# Mutating an antibody Fv against a sugar transporter IIB subunit

An aspartate at the end of a helix, lying between two other acidic residues, marked the site studied here on the PTS sugar transporter subunit IIB of Collinsella aerofaciens. The binder was an antibody Fv. Every structure and every effect on binding described here came from computation rather than measurement.

Target sequence: MAKKKVLFVCATGVATSTVVEEKVIEYCKERGIDADFDQRNVASIAQIGEDFDLIVSTCQVTSQVSTPIVNGLPILTGFGDAAVYAKIAEILTA

Starting Fv: VH: QVQLVQSGAEVKKPGASVKVSCKASGYTFAYYSTHWVRQAPGQRPEWMGWINHEDNNIKYSQKFQDRVNLTRDTSASTVFMELINLRFEDTAIYYCIRIGRNFPWGQGTLVTVSS VL: EIVLTQSPLSLPVTLGQPASISCRSSQDLTHSDGDSRLNWFQQRPGQSPRRLIYKASNRFSGVPDRFSGSGSGTDFTLRISRVEAEDIGVYYCMQSYQQLKTFGQGTRLEIK

Backbone model:
């Protein structure tokens, strides 16, 4: 199976998504999920989002793209993060 | 083994409507979108529209927006494309597709419009 | 709407010989990452289209290495290094630059 690709986005640039990215990378490592990760600002979704299997966003997304998008804010705050991780695992292991 | 399995061929008269189903398996239906394309004999494929299963956001191509209706039944992992007021030129094979890094197509549904 | 123009529309070839198909776009298909969103599909008789090439030059999984894509921006080429009998069918370019996709007219590859 081809290696999955994940895009992390936020409105102000790549730095604000770094905490969420680090936590997701660790989650994937812990569970043996082999994926590539990239960071871009949210404006990139319309242009390159279809190149990815999953988009994780910490900001409001108004772009329409076929790639699944998850809200990463629960991962950042620690409240309700289990459901987000379950969705991530489900998409990346399908 | 992502699969998209479509309903069978249909023969319709002009002015009628047709509803084609597309059942998904091998992935979590609710997280994705389904696109619809048709191909008339000897012609290029033609994009009709798409539906996001998670939030029910829908977009139609301008050509079809007055005659096509996309719906889904999440519990059945099924999306539907309805085309109304059928014309002879609507005779085509209709495909459902999941767009992304992979491009699985359904097997196609032939709709024949004849009097 | 992005218009794709293929040439030739009919391409008779001899088995074992190369084939080349051109696709020209009405606008630049390159996004911010520098890659052009041009795809090539093969449609064998009676079958649904199968993706061969994505982002102008990348072979999709399971596609034989005799298929290759080249070009960027507005001009693209699909090449078959040695045509085999199973390669008969219609070849389409498709742009994925916009959300609503459009296809070229198709090139019918036939054995002479």

Residues were numbered sequentially along each chain, not by an antibody scheme. The aspartate, target D51, formed an acidic patch with E50 and D53. The site also included target Q47 and I48 in the same helix, a loop running through Q64, V65, S66 and P68, and a helix bearing K87, E90 and I91. Each variant was built on and compared with the template, the best design up to that point.

## Heavy R101->G

Heavy R101, in CDR-H3, formed a salt bridge with target D53, hydrogen-bonded to the backbone of K3 and D51, and lay against K5, D51, F52 and D53. Replacing it with glycine was predicted to impair binding severely, and the variant could not be placed reliably on the target. Glycine offers neither charge nor reach, so the mutation probably removed an anchor of the interface.

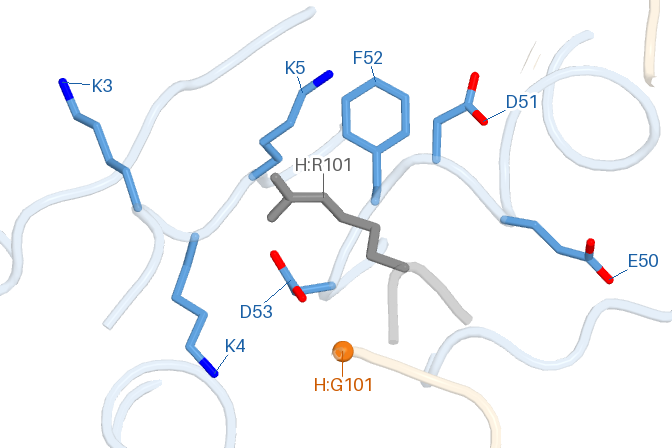
Heavy R101->G laid onto the template's pose near target K3, K5 and D51 to D53, with the old side chain gray, the new one orange and target residues blue. Only one of the repeated predictions is pictured each time, with dashes for its possible hydrogen bonds; a bond that most other predictions lack is treated as absent in the text.

## Heavy R101->Q + light K101->N

This variant changed the same arginine together with light K101, which formed a salt bridge from CDR-L3 to target E50. It was a far poorer predicted binder, again with no dependable placement. Both amides can form hydrogen bonds, but neither can balance an acid's charge. The acidic patch seemed to need positive partners, although the lysine's share of the loss was not isolated.

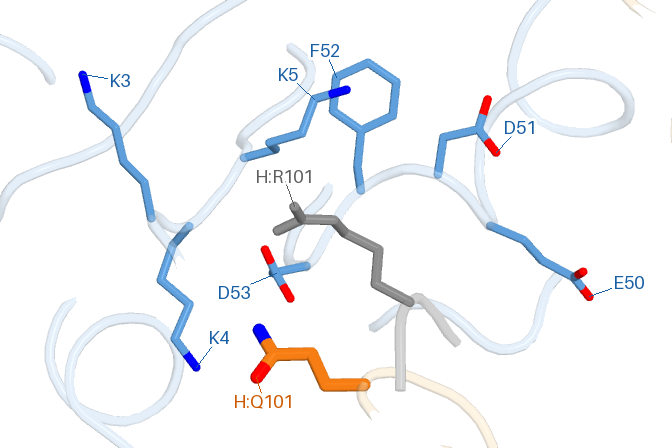
Heavy R101->Q laid onto the template's pose beside target K3, K5 and D51 to D53.

## Heavy G100->R

Heavy G100, next to that arginine, only grazed target E50. Arginine here brought a large predicted loss. The new side chain formed a salt bridge with target D53 and a hydrogen bond to the D51 backbone, but heavy H35 and I99 lost their contacts with target S66, and heavy Y32 left P68. Heavy S33 and W50 picked up contacts on that target loop instead. The added bulk probably shifted the fit at a cost the salt bridge could not repay.

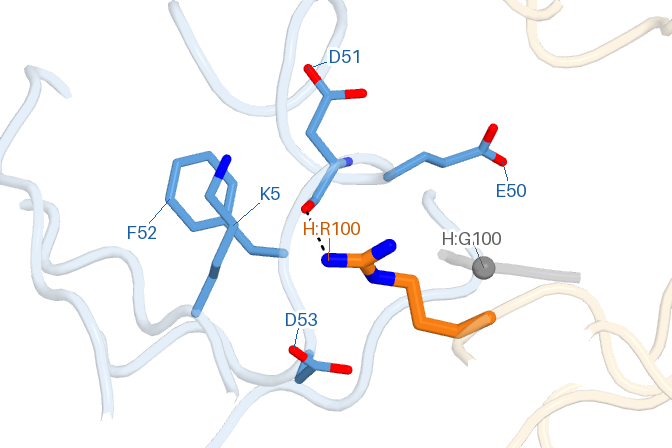
Heavy G100->R with target K5 and E50 to D53.

## Heavy Y31->F + light D33->N

Heavy Y31 rested against target K87, E90 and I91 and hydrogen-bonded to E90, while light D33 touched target I48 and held its negative charge near D51. Predicted binding was essentially unchanged, and the template stayed. Phenylalanine kept the ring contacts without the hydrogen bond, and asparagine only brushed I48. Light D35 now lay near target D51, so some repulsion may have persisted. The tyrosine hydroxyl appeared dispensable, unless the mutations offset each other.

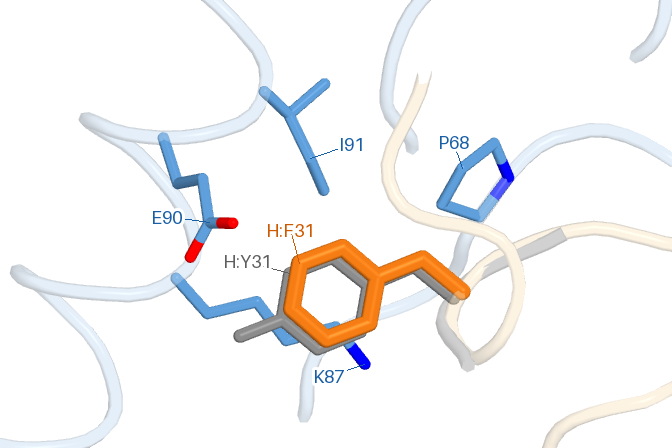
Heavy Y31->F among target P68, K87, E90 and I91.

## Heavy E54->K + light K55->H

Heavy E54 formed a salt bridge with target K87, and light K55 formed one with target D51 while lying near the like-charged K5. The pair was predicted to diminish binding. The new lysine merely skimmed target I69, and the histidine kept a hydrogen bond and contact with D51 but no salt bridge. Either lost charge pair could have accounted for the decline.

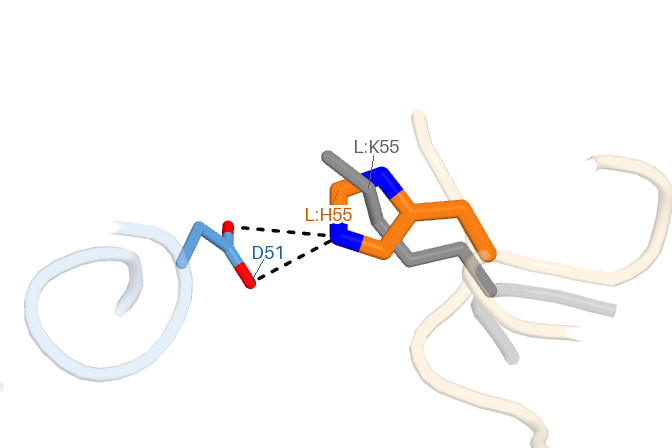
Light K55->H beside target D51.

## Heavy S33->T + heavy E54->V

Heavy S33 had only marginal contact with target S66, and heavy E54 was the partner of target K87. This variant was predicted to bind about as well as the template and was not retained. Threonine settled against S66, while valine made no lasting contact. The K87 salt bridge thus looked expendable, suggesting that the preceding loss came from changing light K55 or from putting a positive charge near target K87.

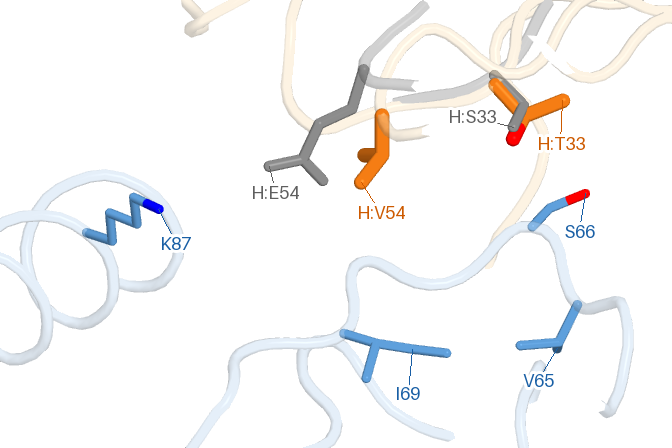
Heavy S33->T + heavy E54->V with target V65, S66, I69 and K87.

## Heavy S33->H

The serine at the edge of target S66 was next mutated alone. Histidine produced no clear predicted gain or loss and was not kept. It lay against target V65 and S66 and hydrogen-bonded to the V65 backbone. The position evidently had room for a ring, although the new contacts did not explain the flat result.

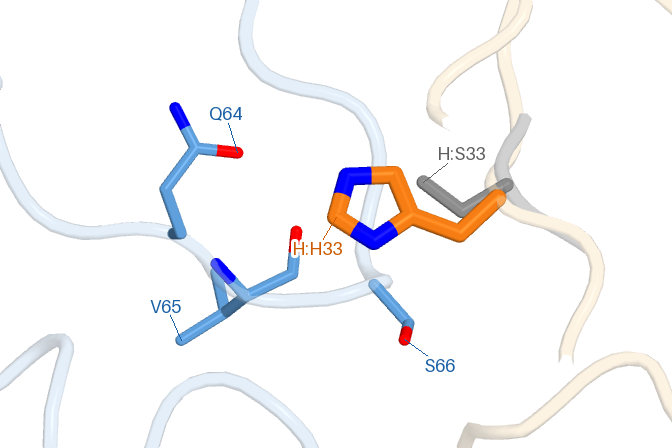
Heavy S33->H against target Q64, V65 and S66.

## Heavy S33->F + light D33->Y

Aromatic residues replaced heavy S33, which grazed target S66, and light D33, which touched target I48 near D51. The variant was a better predicted binder and became the template. Phenylalanine covered target Q64, V65 and S66, and tyrosine spread across S44, Q47 and I48. Since smaller or more polar replacements at these positions had brought no gain, broader surface burial was a likelier cause than charge removal alone. Neither ring could be credited separately.

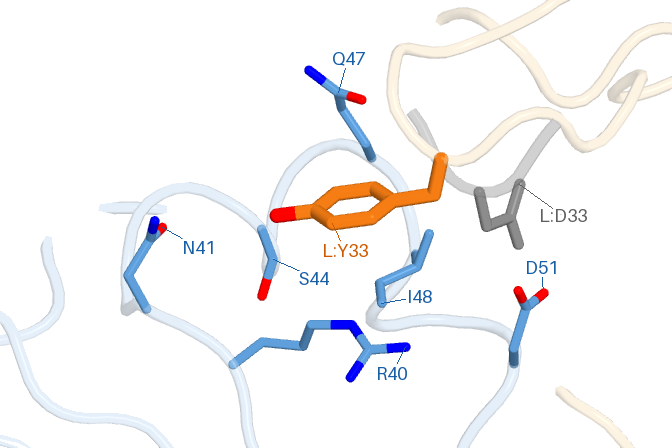
Light D33->Y near target S44, Q47, I48 and D51.

## Heavy F33->G + light R37->Y

Heavy F33 now covered target Q64 to S66, and light R37 formed a salt bridge with target D51. Mutating both was predicted to impair binding greatly, and the model found no convincing arrangement of the complex. Because serine had supported a complex at heavy 33, losing the ring seemed insufficient as an explanation. Loss of the arginine's charge may have contributed, as may the flexibility of glycine.

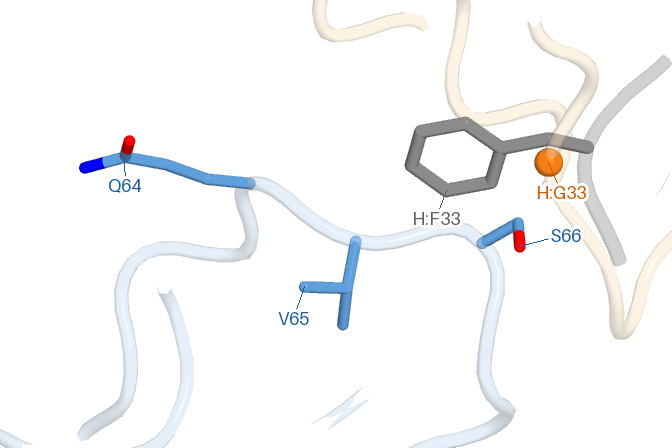
Heavy F33->G by target Q64, V65 and S66.

## Heavy I99->V

In this template, heavy I99 made only faint contact with target E50 and S66. Shortening it to valine was predicted to boost binding, and the mutation was carried forward. Despite being smaller, valine sat more closely against both residues. Removing one carbon may have let CDR-H3 settle into a tight space between the target's helix and loop.

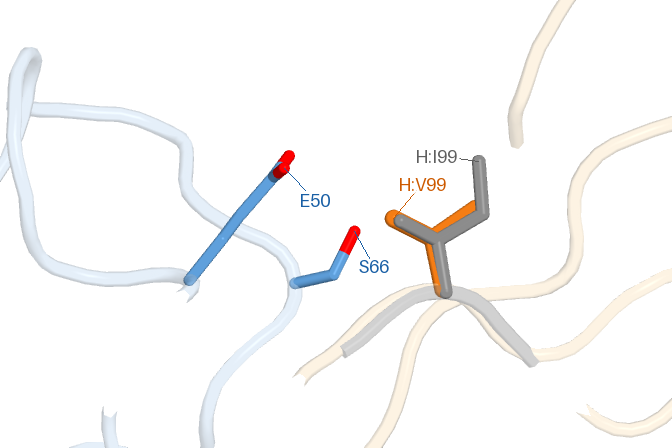
Heavy I99->V between target E50 and S66.

## Heavy N52->E + heavy D55->H

Heavy N52 and D55, in CDR-H2, each hydrogen-bonded to target Q64. The double mutant was predicted to bind worse. Neither replacement held a contact with the target, heavy N57 lost its contact with Q64, and the salt bridge from heavy E54 to target K87 disappeared. The short original side chains were probably better matched to the position of the glutamine's amide.

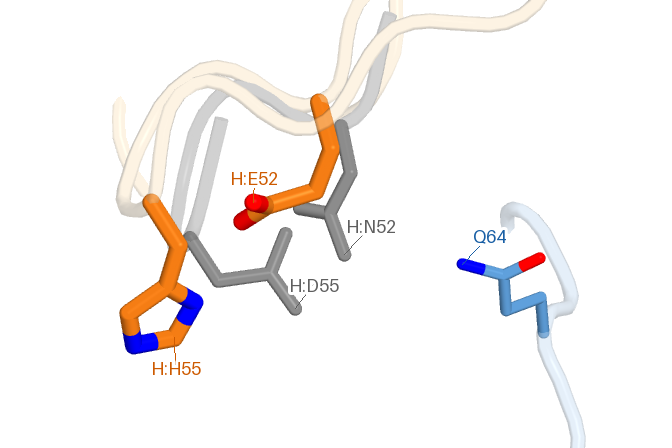
Heavy N52->E + heavy D55->H near target Q64.

## Heavy V99->Y

Heavy V99, lying against target E50 and S66, was enlarged to tyrosine. The result was a large predicted loss. Tyrosine touched the same residues, but farther away heavy T28 and Y31 no longer rested against target E90, and heavy E54 lost its salt bridge with K87. The ring probably wedged the heavy chain away from that helix, consistent with valine outperforming isoleucine.

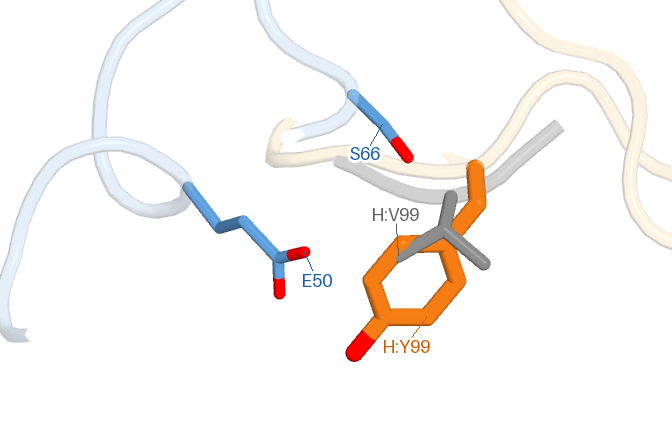
Heavy V99->Y between target E50 and S66.

## Heavy N102->E + light S32->D

Heavy N102 had no consistent target contact, whereas light S32 hydrogen-bonded to target Q47 through both backbone and side chain. Together the mutations were predicted to improve binding, and the variant became the template. Aspartate preserved the hydrogen bonds and made closer contact with Q47, plausibly because a carboxylate is a good acceptor for an amide. The glutamate, however, placed a like charge near target D53, and heavy R101 lost its hydrogen bond to the D51 backbone. The contacts therefore explained the gain only in part, and neither mutation was tested alone.

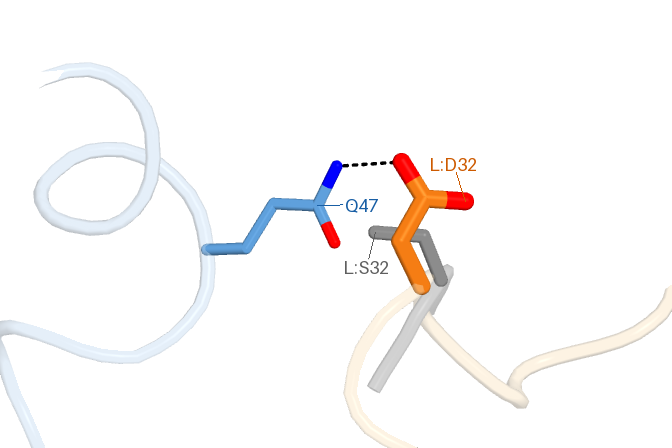
Light S32->D beside target Q47.

## Light H31->D

Light H31 lay against target Q47 and I48. Aspartate left predicted binding much as it was, so histidine stayed. The new residue touched only Q47, and light Y33 lost its contact there. Meanwhile light R37 gained a hydrogen bond to the Q47 backbone and light D35 no longer lay close to target D51. These shifts may have cancelled out.

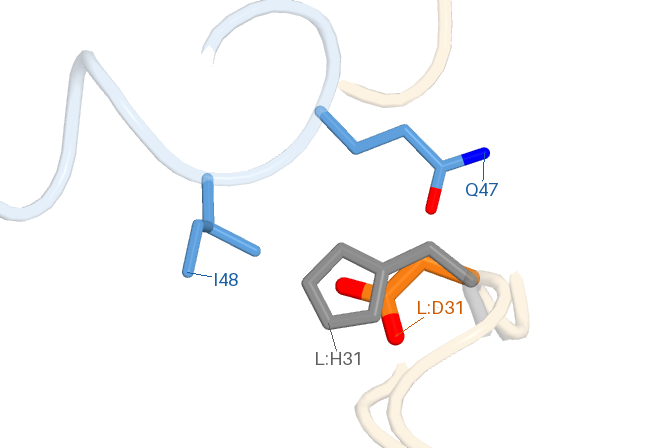
Light H31->D with target Q47 and I48.

## Heavy N56->G

Heavy N56, in CDR-H2, made no persistent contact with the target. Glycine was neutral for predicted binding and was not adopted. It too stayed clear of the target, which probably explained the indifference.

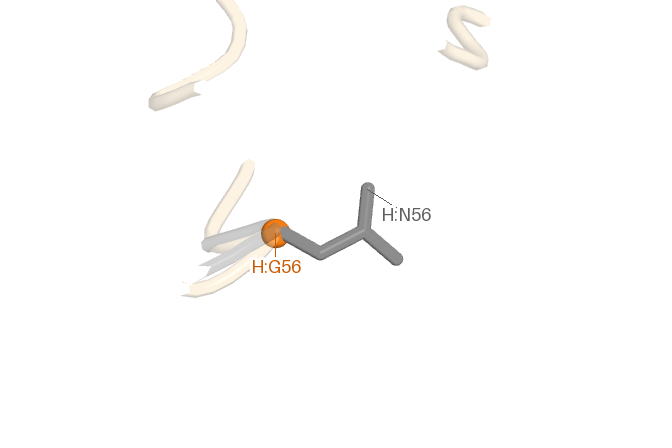
Heavy N56->G, with no target residue close enough to be drawn.

## The final design

The best design carried heavy S33->F + heavy I99->V + heavy N102->E + light S32->D + light D33->Y. It was a far better predicted binder than the starting Fv, and its interface was modelled with confidence.

Final Fv: VH: QVQLVQSGAEVKKPGASVKVSCKASGYTFAYYFTHWVRQAPGQRPEWMGWINHEDNNIKYSQKFQDRVNLTRDTSASTVFMELINLRFEDTAIYYCIRVGREFPWGQGTLVTVSS VL: EIVLTQSPLSLPVTLGQPASISCRSSQDLTHDYGDSRLNWFQQRPGQSPRRLIYKASNRFSGVPDRFSGSGSGTDFTLRISRVEAEDIGVYYCMQSYQQLKTFGQGTRLEIK

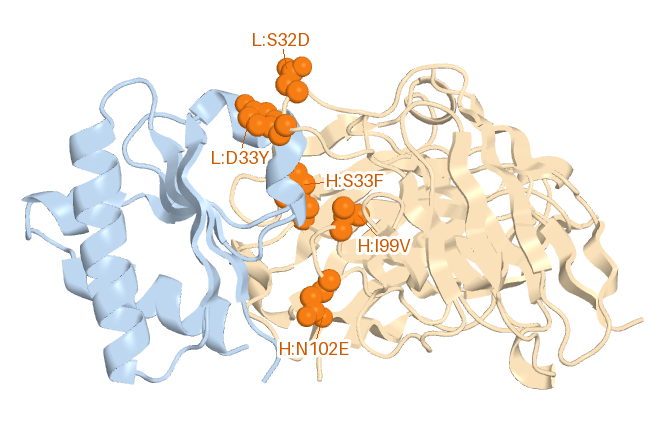
The whole final complex, with the target pale blue, the binder pale orange and side chains that differ from the start shown as orange spheres.

## What the predictions favored

Above all, the predictions favored arginine at heavy 101, reaching target D53 and the K3 backbone. They also favored keeping light R37 and K55 opposite target D51 and light K101 opposite E50, although these were changed only in pairs.

Around that charged core, the preferred design had aromatic rings at heavy 33, over target Q64 to S66, and light 33, over target S44, Q47 and I48. Short polar residues at heavy 52 and 55 suited target Q64, and the acids at light 32 and heavy 102 helped as a pair. Heavy 31 kept a ring against the K87 helix, while light 31 and heavy 56 tolerated the changes tried.

The predictions argued against stripping positive charge from around the acidic patch and against bulk at the start of CDR-H3. Valine at heavy 99 and glycine at heavy 100 fared best, and a large side chain at either position brought a heavy predicted loss, even when it added a salt bridge.